# Binding effects of edits to a minibinder against CsiV

The target is the peptidoglycan-binding protein CsiV from Neptunomonas.

Target sequence: MKKLIILCTALLALSGYSQAATYYGIEVLIFSRDNASTRSEFWPTPDSPPASGISLSGSGGYKERGPGSFFLNSTDQRIRNAAGMRVIYHKAWSQPVVQGRNSQPVAIRAGYMMDDGYHELEGAITVDRGRYLHFKPNLQLRRNIALGDGSTRMITALLDEPRRMKSREAHYIDHPLFGILVYATPLN

Starting binder sequence: MTYDEYIKKILKKARKAKTEEELAKLFKEYLEFLRDNPDAKPSSAEAVEDQEAFLLLAFGIKNDPDQ

A model of the two together, with the target as the first chain:
Amino acid sequence: MKKLIILCTALLALSGYSQAATYYGIEVLIFSRDNASTRSEFWPTPDSPPASGISLSGSGGYKERGPGSFFLNSTDQRIRNAAGMRVIYHKAWSQPVVQGRNSQPVAIRAGYMMDDGYHELEGAITVDRGRYLHFKPNLQLRRNIALGDGSTRMITALLDEPRRMKSREAHYIDHPLFGILVYATPLN
Amino acid sequence: MTYDEYIKKILKKARKAKTEEELAKLFKEYLEFLRDNPDAKPSSAEAVEDQEAFLLLAFGIKNDPDQ
Repeated sequence: MKKLIILCTALLALSGYSQAATYYGIEVLIFSRDNASTRSEFWPTPDSPPASGISLSGSGGYKERGPGSFFLNSTDQRIRNAAGMRVIYHKAWSQPVVQGRNSQPVAIRAGYMMDDGYHELEGAITVDRGRYLHFKPNLQLRRNIALGDGSTRMITALLDEPRRMKSREAHYIDHPLFGILVYATPLN
Repeated sequence: MTYDEYIKKILKKARKAKTEEELAKLFKEYLEFLRDNPDAKPSSAEAVEDQEAFLLLAFGIKNDPDQ
């Protein structure tokens, strides 16, 4: 009797442990503020190489969606037309999200190739769900700064603070040197 | 003027704007403020929300909060 009850309880616990994935469309637009001051800013700097991530090849349910799906298409054009701003990344993809489990980080590599062998924008983005969706960038931006003697110095800025987000709403994540617009929607 | 005071003021102006031209002018003013105040950043949760609200308006984004 007790062994059967324990077995049934364990089976019920295992059944309640598994949660189905919800597929989300994720759209990310990242722009550089090319005219932003770098002289007196404080920003986090990385202690490690850029984060790794997966490609949007379709593996694991992570599949790139074409520009016809863009919510931010007119915003992309407005940013491209604003002085001192440059769109460096604009992609959308579908991915599974399981509440309470880690999603795969999506690799971000965009902009110029820099002298240290990394891209201008390099790292990964993870979208997870607990009670809310969370956008988790782990991005490094590299920028060459002109010095007065004709030479340049490269700086590296880190953005890795998670942001709570609501589906079907765009959100903006700010950094002195660049900005991120993100839009997420359940698919079906 | 602090960032938090500034963002609240410019957001109020952006909410009254009637045209894309007015919003573009406000966005230019915002970029000039950041240029002139290189250490300026939000210092409260309200200011972060105000910043997002302003920039979404300046970018022409309309969220659908009730869907």

Every structure and every effect on binding described here comes from computation, with no experimental measurement behind it.

## 1. p.Glu52Trp + p.Pro65Tyr

This mutant puts aromatic residues at two binder positions. Glu52, on helix 3, forms a salt bridge with target Arg163, packs against and hydrogen-bonds to His171, and bonds to the backbone of Tyr172. Binder Pro65, in a loop, has no lasting target contact.

The result is a large predicted loss, and the starting sequence remains the working design. The mutant cannot be placed reliably on the target. Tryptophan may be too bulky for this polar site, but its effect cannot be separated from that of p.Pro65Tyr.

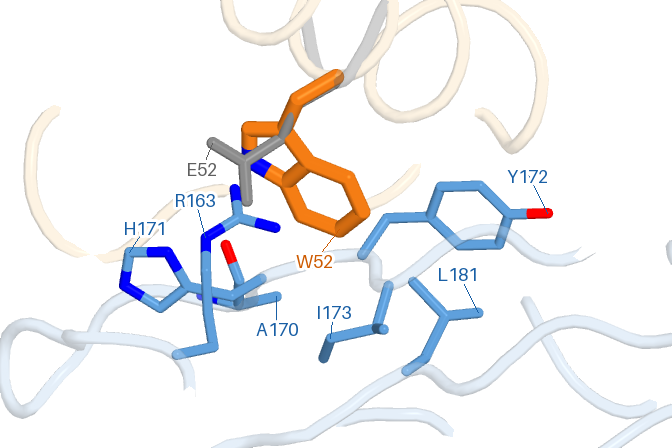
The p.Glu52Trp edit is overlaid on the starting pose, with the old side chain gray, the new one orange, and target residues including Arg163, His171 and Tyr172 blue. Only one of the repeated predictions is pictured each time, with dashes for its possible hydrogen bonds; some don't hold up in repeat predictions, and the text doesn't count them.

## 2. p.Glu52Asn

The same binder glutamate, which touches target Arg163, His171 and Tyr172, becomes a shorter, neutral amide.

Predicted affinity falls, and the edit is set aside. Again no dependable binding geometry emerges. The glutamate may help position this particular binder, though there are no new contacts to confirm that reading.

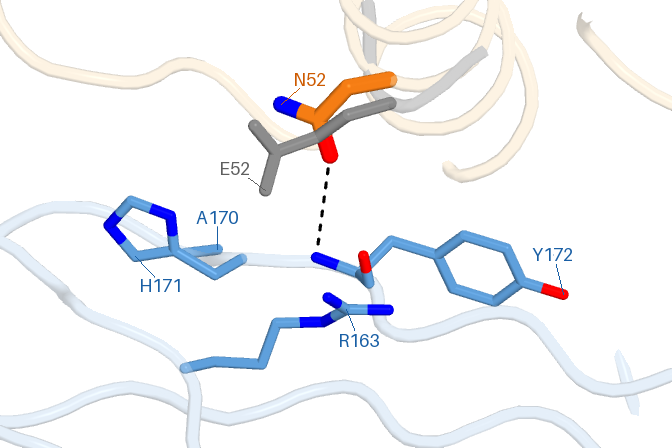
The p.Glu52Asn edit is shown with target Arg163, Ala170, His171 and Tyr172.

## 3. p.Leu55Ala

Binder Leu55, on helix 3, rests against Tyr172 in a target strand. The edit trims its side chain to a methyl group.

This is predicted to strengthen binding greatly, and the mutant becomes the working design. Ala55 still touches target Tyr172, so the contacts alone do not explain the gain. One possibility is that leucine crowds the aromatic ring, whereas alanine lets the helix sit comfortably against the strand.

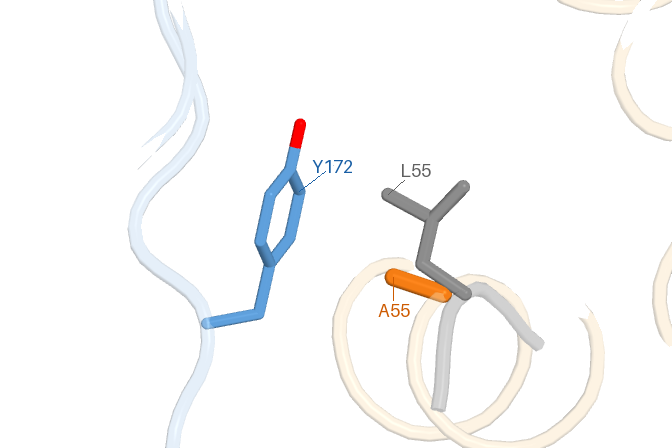
The p.Leu55Ala edit is shown beside target Tyr172.

## 4. p.Arg35Leu + p.Glu52Asn

Binder Arg35, on helix 2, only grazes target Asn35. Binder Glu52 still engages target Arg163, His171 and Tyr172.

Predicted affinity rises, and both edits join the working design. The binder shifts on the target. Leu35 packs against target Arg33, Arg39 and Pro176, while Asn52 touches His171 and hydrogen-bonds to the backbones of Ala170 and Tyr172. Binder Tyr30, Leu34 and Lys41 gain contacts with target Asp174, Pro176 and Glu161, respectively, although binder Gln51 no longer packs against Asp174.

Closer engagement of helix 2 plausibly contributes. Neither edit can take sole credit, since the earlier predicted loss with p.Glu52Asn occurs in a binder that lacks Ala55.

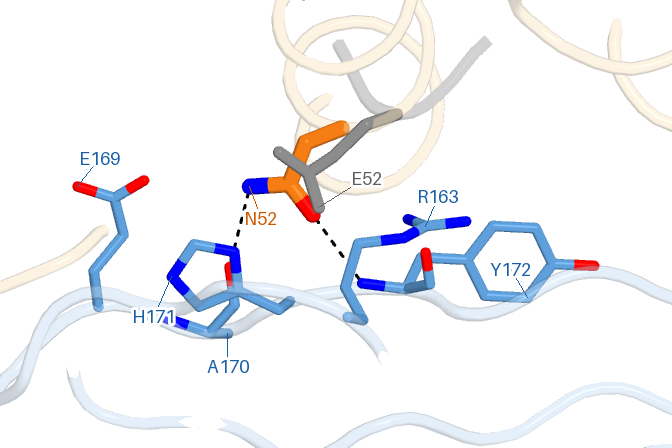
The p.Glu52Asn edit appears with target Arg163 and Glu169 through Tyr172.

## 5. p.Ile61Met

Binder Ile61, in the loop after helix 3, nestles among target Phe71, Leu72, Thr75, Ala170 and Leu181.

Predicted affinity decreases sharply, so isoleucine stays. Met61 keeps target Thr75, Ala170 and Leu181 but loses Phe71 and Leu72, and binder Asn52 and Leu56 lose contacts with target Ala170. This largely nonpolar pocket appears to select for shape, with branched isoleucine filling it better than flexible, linear methionine.

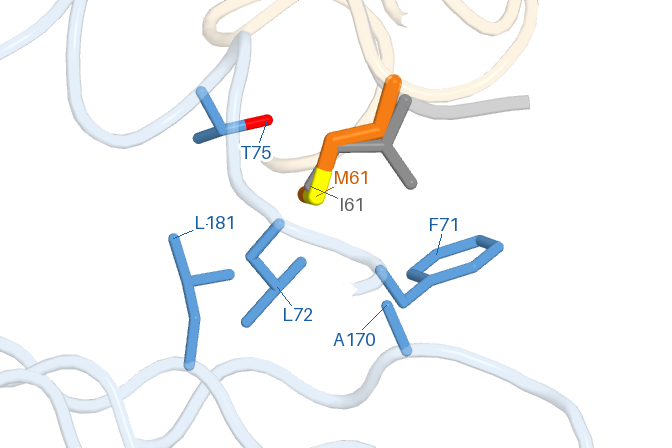
The p.Ile61Met edit is shown among target Phe71, Leu72, Thr75, Ala170 and Leu181.

## 6. p.Asn63Asp

In the same binder loop, Asn63 lies against target Glu169 and hydrogen-bonds to the backbone of Ala170.

The edit is predicted to weaken binding and is not retained. Asp63 loses the backbone bond and brings a negative charge near target Glu169. Repulsion and the missing amide donor probably outweigh the contacts gained elsewhere, including a hydrogen bond from binder Asp64 to target Tyr183.

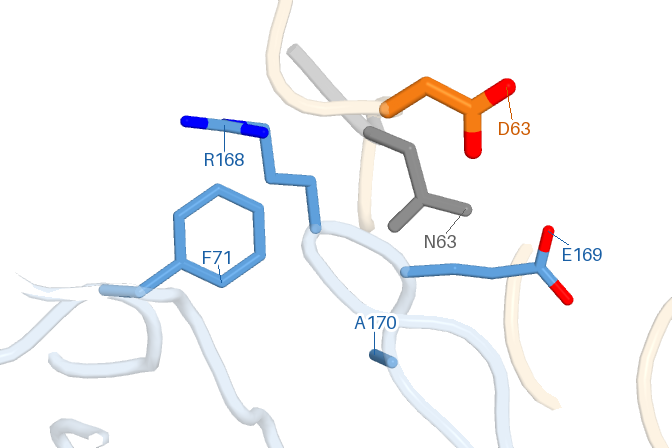
The p.Asn63Asp edit appears with target Phe71, Arg168, Glu169 and Ala170.

## 7. p.Leu56Arg

Binder Leu56, on helix 3, packs against target Ala170. Its replacement is longer and positively charged.

A predicted gain follows, and Arg56 enters the working design. It forms a salt bridge with target Glu169 and a hydrogen bond to the Ala170 backbone. Binder Asn52 trades its own bond to that backbone for one to target His171, and binder Pro38 meets target Trp43. The site seems to prefer a side chain that can reach the target loop and donate a hydrogen bond, which leucine cannot do.

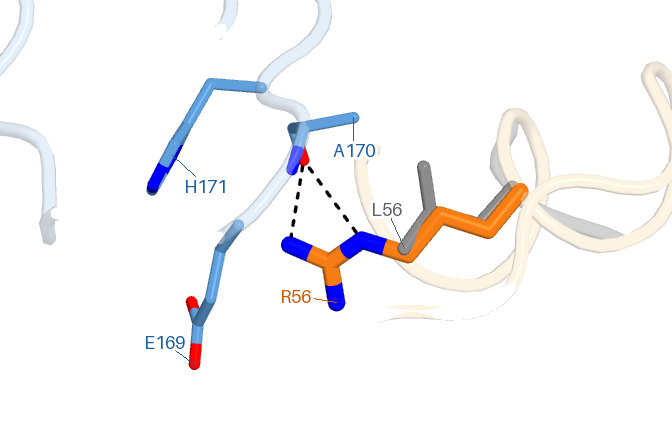
The p.Leu56Arg edit is shown with target Glu169, Ala170 and His171.

## 8. p.Leu34Arg

On binder helix 2, Leu34 touches target Asp174 and Pro176.

Predicted affinity increases, and the edit is carried forward. Arg34 keeps the proline contact and forms a salt bridge with target Asp174. Elsewhere, binder Gln67 reaches target Arg168, while binder Lys41 stops packing against target Glu161. Arginine likely suits this mixed surface because its hydrocarbon stem can pack while its charged tip pairs with the carboxylate.

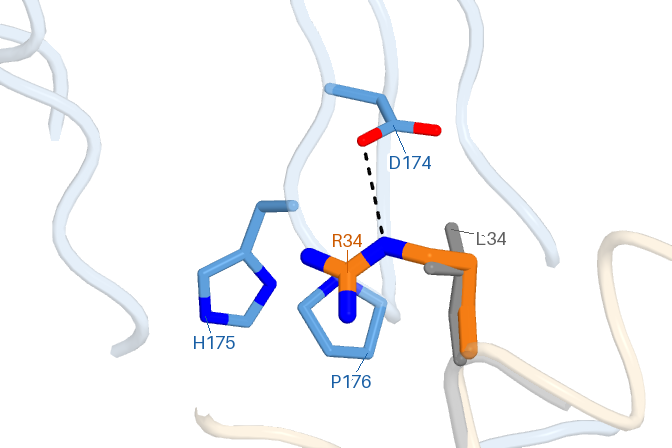
The p.Leu34Arg edit is shown beside target Asp174, His175 and Pro176.

## 9. p.Leu35Phe + p.Arg56Glu

Binder Leu35 sits against target Arg33, Ala36, Arg39 and Pro176. Binder Arg56 pairs with target Glu169 and bonds to the Ala170 backbone.

Together the edits give a predicted loss, leaving the working design unchanged. Phe35 only brushes target Arg39 and Pro176, and binder Leu31 and Glu32 lose polar contacts with target Arg33. Glu56 gives up the arginine's interactions and faces the like charge of target Glu169. A poorly fitting ring and charge repulsion are both plausible causes, and this mutant does not distinguish them.

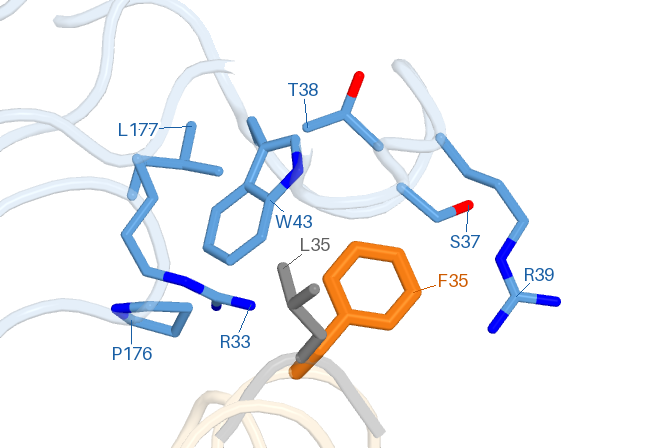
The p.Leu35Phe edit appears with target residues including Arg33, Arg39, Trp43 and Pro176.

## 10. p.Asn52Ser

Binder Asn52 lies against target His171 and hydrogen-bonds to both that residue and the Tyr172 backbone.

Predicted affinity is essentially unchanged, and asparagine is kept. Ser52 preserves the packing and the backbone bond but lacks the hydrogen bond to target His171. A smaller polar residue therefore seems sufficient in this background.

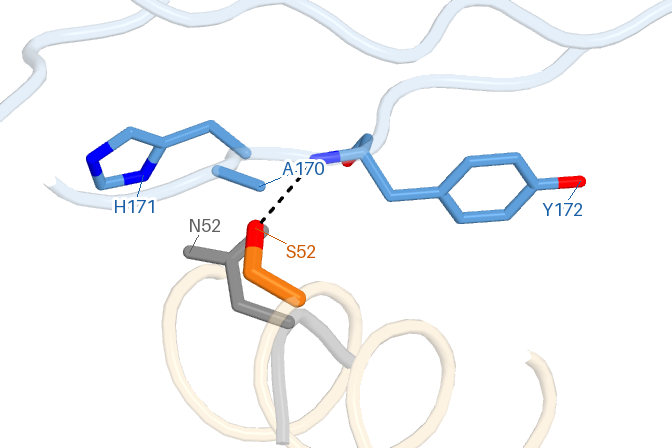
The p.Asn52Ser edit is shown with target Ala170, His171 and Tyr172.

## 11. p.Arg56Tyr

This edit removes the charge of binder Arg56, which bridges to target Glu169 and bonds to the Ala170 backbone.

There is no clear predicted gain or loss, so the working design retains arginine. Tyr56 lacks the salt bridge but packs against target Ala170 and still bonds to its backbone. Binder Glu49 also no longer sits close to the like-charged target Glu169. The shared hydrogen bond may matter more than positive charge, or these other changes may compensate for the missing bridge.

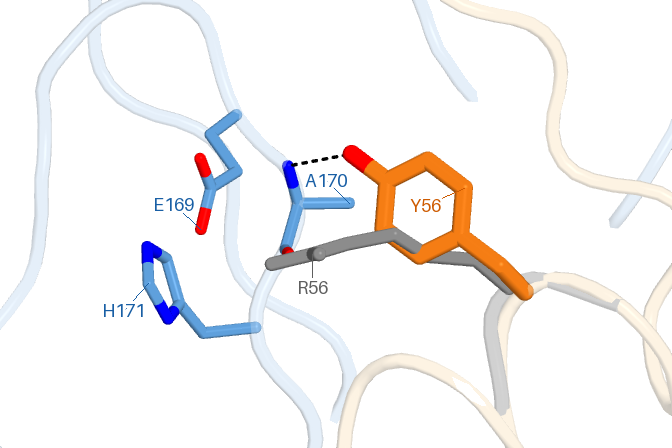
The p.Arg56Tyr edit appears beside target Glu169, Ala170 and His171.

## 12. p.Asn52Asp

Binder Asn52, in contact with target His171 and the Tyr172 backbone, becomes an acid of similar size.

Predicted binding holds about steady, and the edit is not adopted. Asp52 keeps those contacts and adds a salt bridge with target Arg163, but binder Val48 and Gln51 lose their contacts with that arginine. The new bridge may simply replace existing interactions.

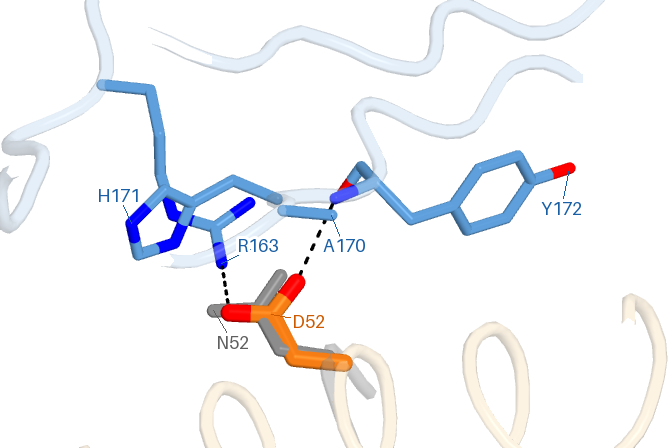
The p.Asn52Asp edit is shown with target Arg163, Ala170, His171 and Tyr172.

## 13. p.Arg34Lys + p.Leu35Ile

Two neighbors on binder helix 2 change together. Arg34 engages target Asp174 and Pro176, and Leu35 contacts target Arg33, Ala36, Arg39 and Pro176.

Predicted affinity falls, and neither edit is kept. Lys34 maintains the salt bridge and the proline contact, whereas Ile35 touches only target Ala36. Binder Glu32 also loses its bridge to target Arg33. The contacts suggest poorer packing by isoleucine, which branches closer to the backbone, although a cost from lysine cannot be excluded.

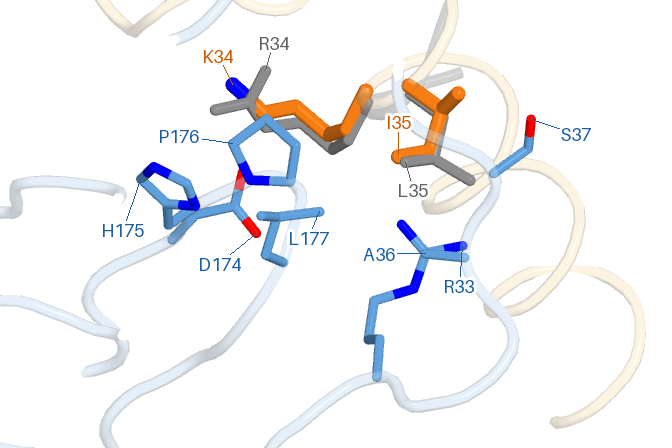
The p.Arg34Lys + p.Leu35Ile edits appear with target residues including Arg33, Ala36, Asp174 and Pro176.

## 14. p.Gln67Thr

Gln67, at the binder's C terminus, leans on target Arg168.

The edit leaves predicted affinity about the same, and glutamine stays. Thr67 makes no persistent target contact, which suggests that this terminal interaction contributes little.

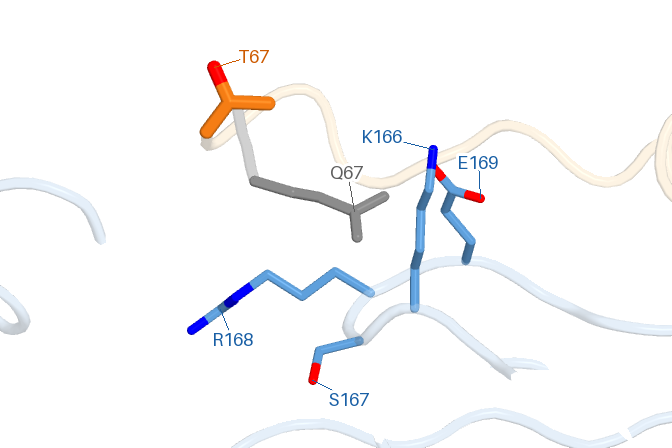
The p.Gln67Thr edit is shown with target Lys166 through Glu169.

## 15. p.Lys28Glu

Binder Lys28, on helix 2, has no stable partner on the target. The edit reverses its charge.

Binding is predicted to be about as strong as before, and the working design keeps lysine. Glu28 makes only glancing contact with target Arg33, probably too little for their opposite charges to help.

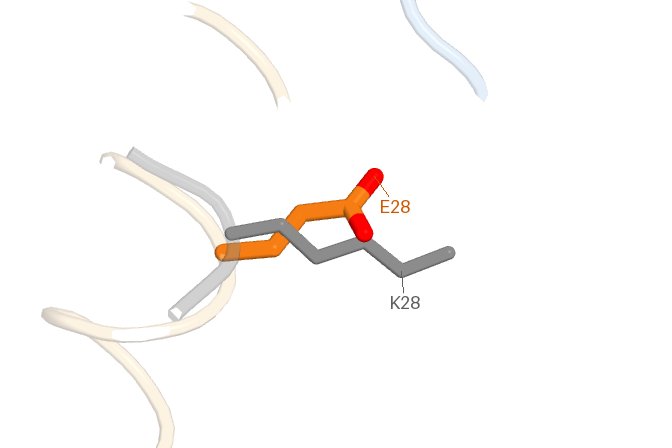
The p.Lys28Glu edit is shown with no target residue near enough to be drawn.

## The best design and what the target favors

The best design is mutant 8, which carries p.Leu34Arg + p.Arg35Leu + p.Glu52Asn + p.Leu55Ala + p.Leu56Arg. It shows a large predicted gain over the starting binder, and its interface is modelled with confidence.

Final binder sequence: MTYDEYIKKILKKARKAKTEEELAKLFKEYLEFRLDNPDAKPSSAEAVEDQNAFARLAFGIKNDPDQ

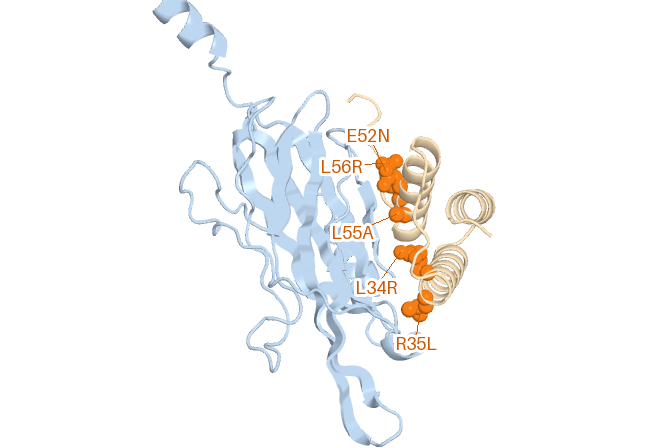
The final complex is shown with the target pale blue, the binder pale orange, and side chains that differ from the start as orange spheres.

The predictions favor closely fitted nonpolar side chains on helix 3 and the following loop. Binder position 55 does much better with small alanine than with leucine against target Tyr172, and position 61 with isoleucine than with methionine beside target Phe71 and Leu72. Binder Phe27 and Phe59 add packing around target Phe31, though neither is varied here.

On helix 2, the predictions favor arginine at binder position 34, pairing with target Asp174 while covering Pro176. Leucine at position 35 packs more fully against target Arg33, Arg39 and Pro176 than arginine, phenylalanine or isoleucine does, but all evidence there comes from paired edits.

Along the target backbone at Ala170 and Tyr172, hydrogen-bonding side chains are favored. In the final background, binder position 52 accepts asparagine, serine or aspartate, and position 56 accepts arginine or tyrosine. The edits at binder positions 28 and 67 make little predicted difference.

The predictions argue against an acid near target Glu169, directly at binder position 63 and tentatively at 56, and possibly against a bulky aromatic residue at 52. They also caution against transferring an edit between backgrounds: Asn52 lowers predicted affinity in the starting binder yet belongs to the best design.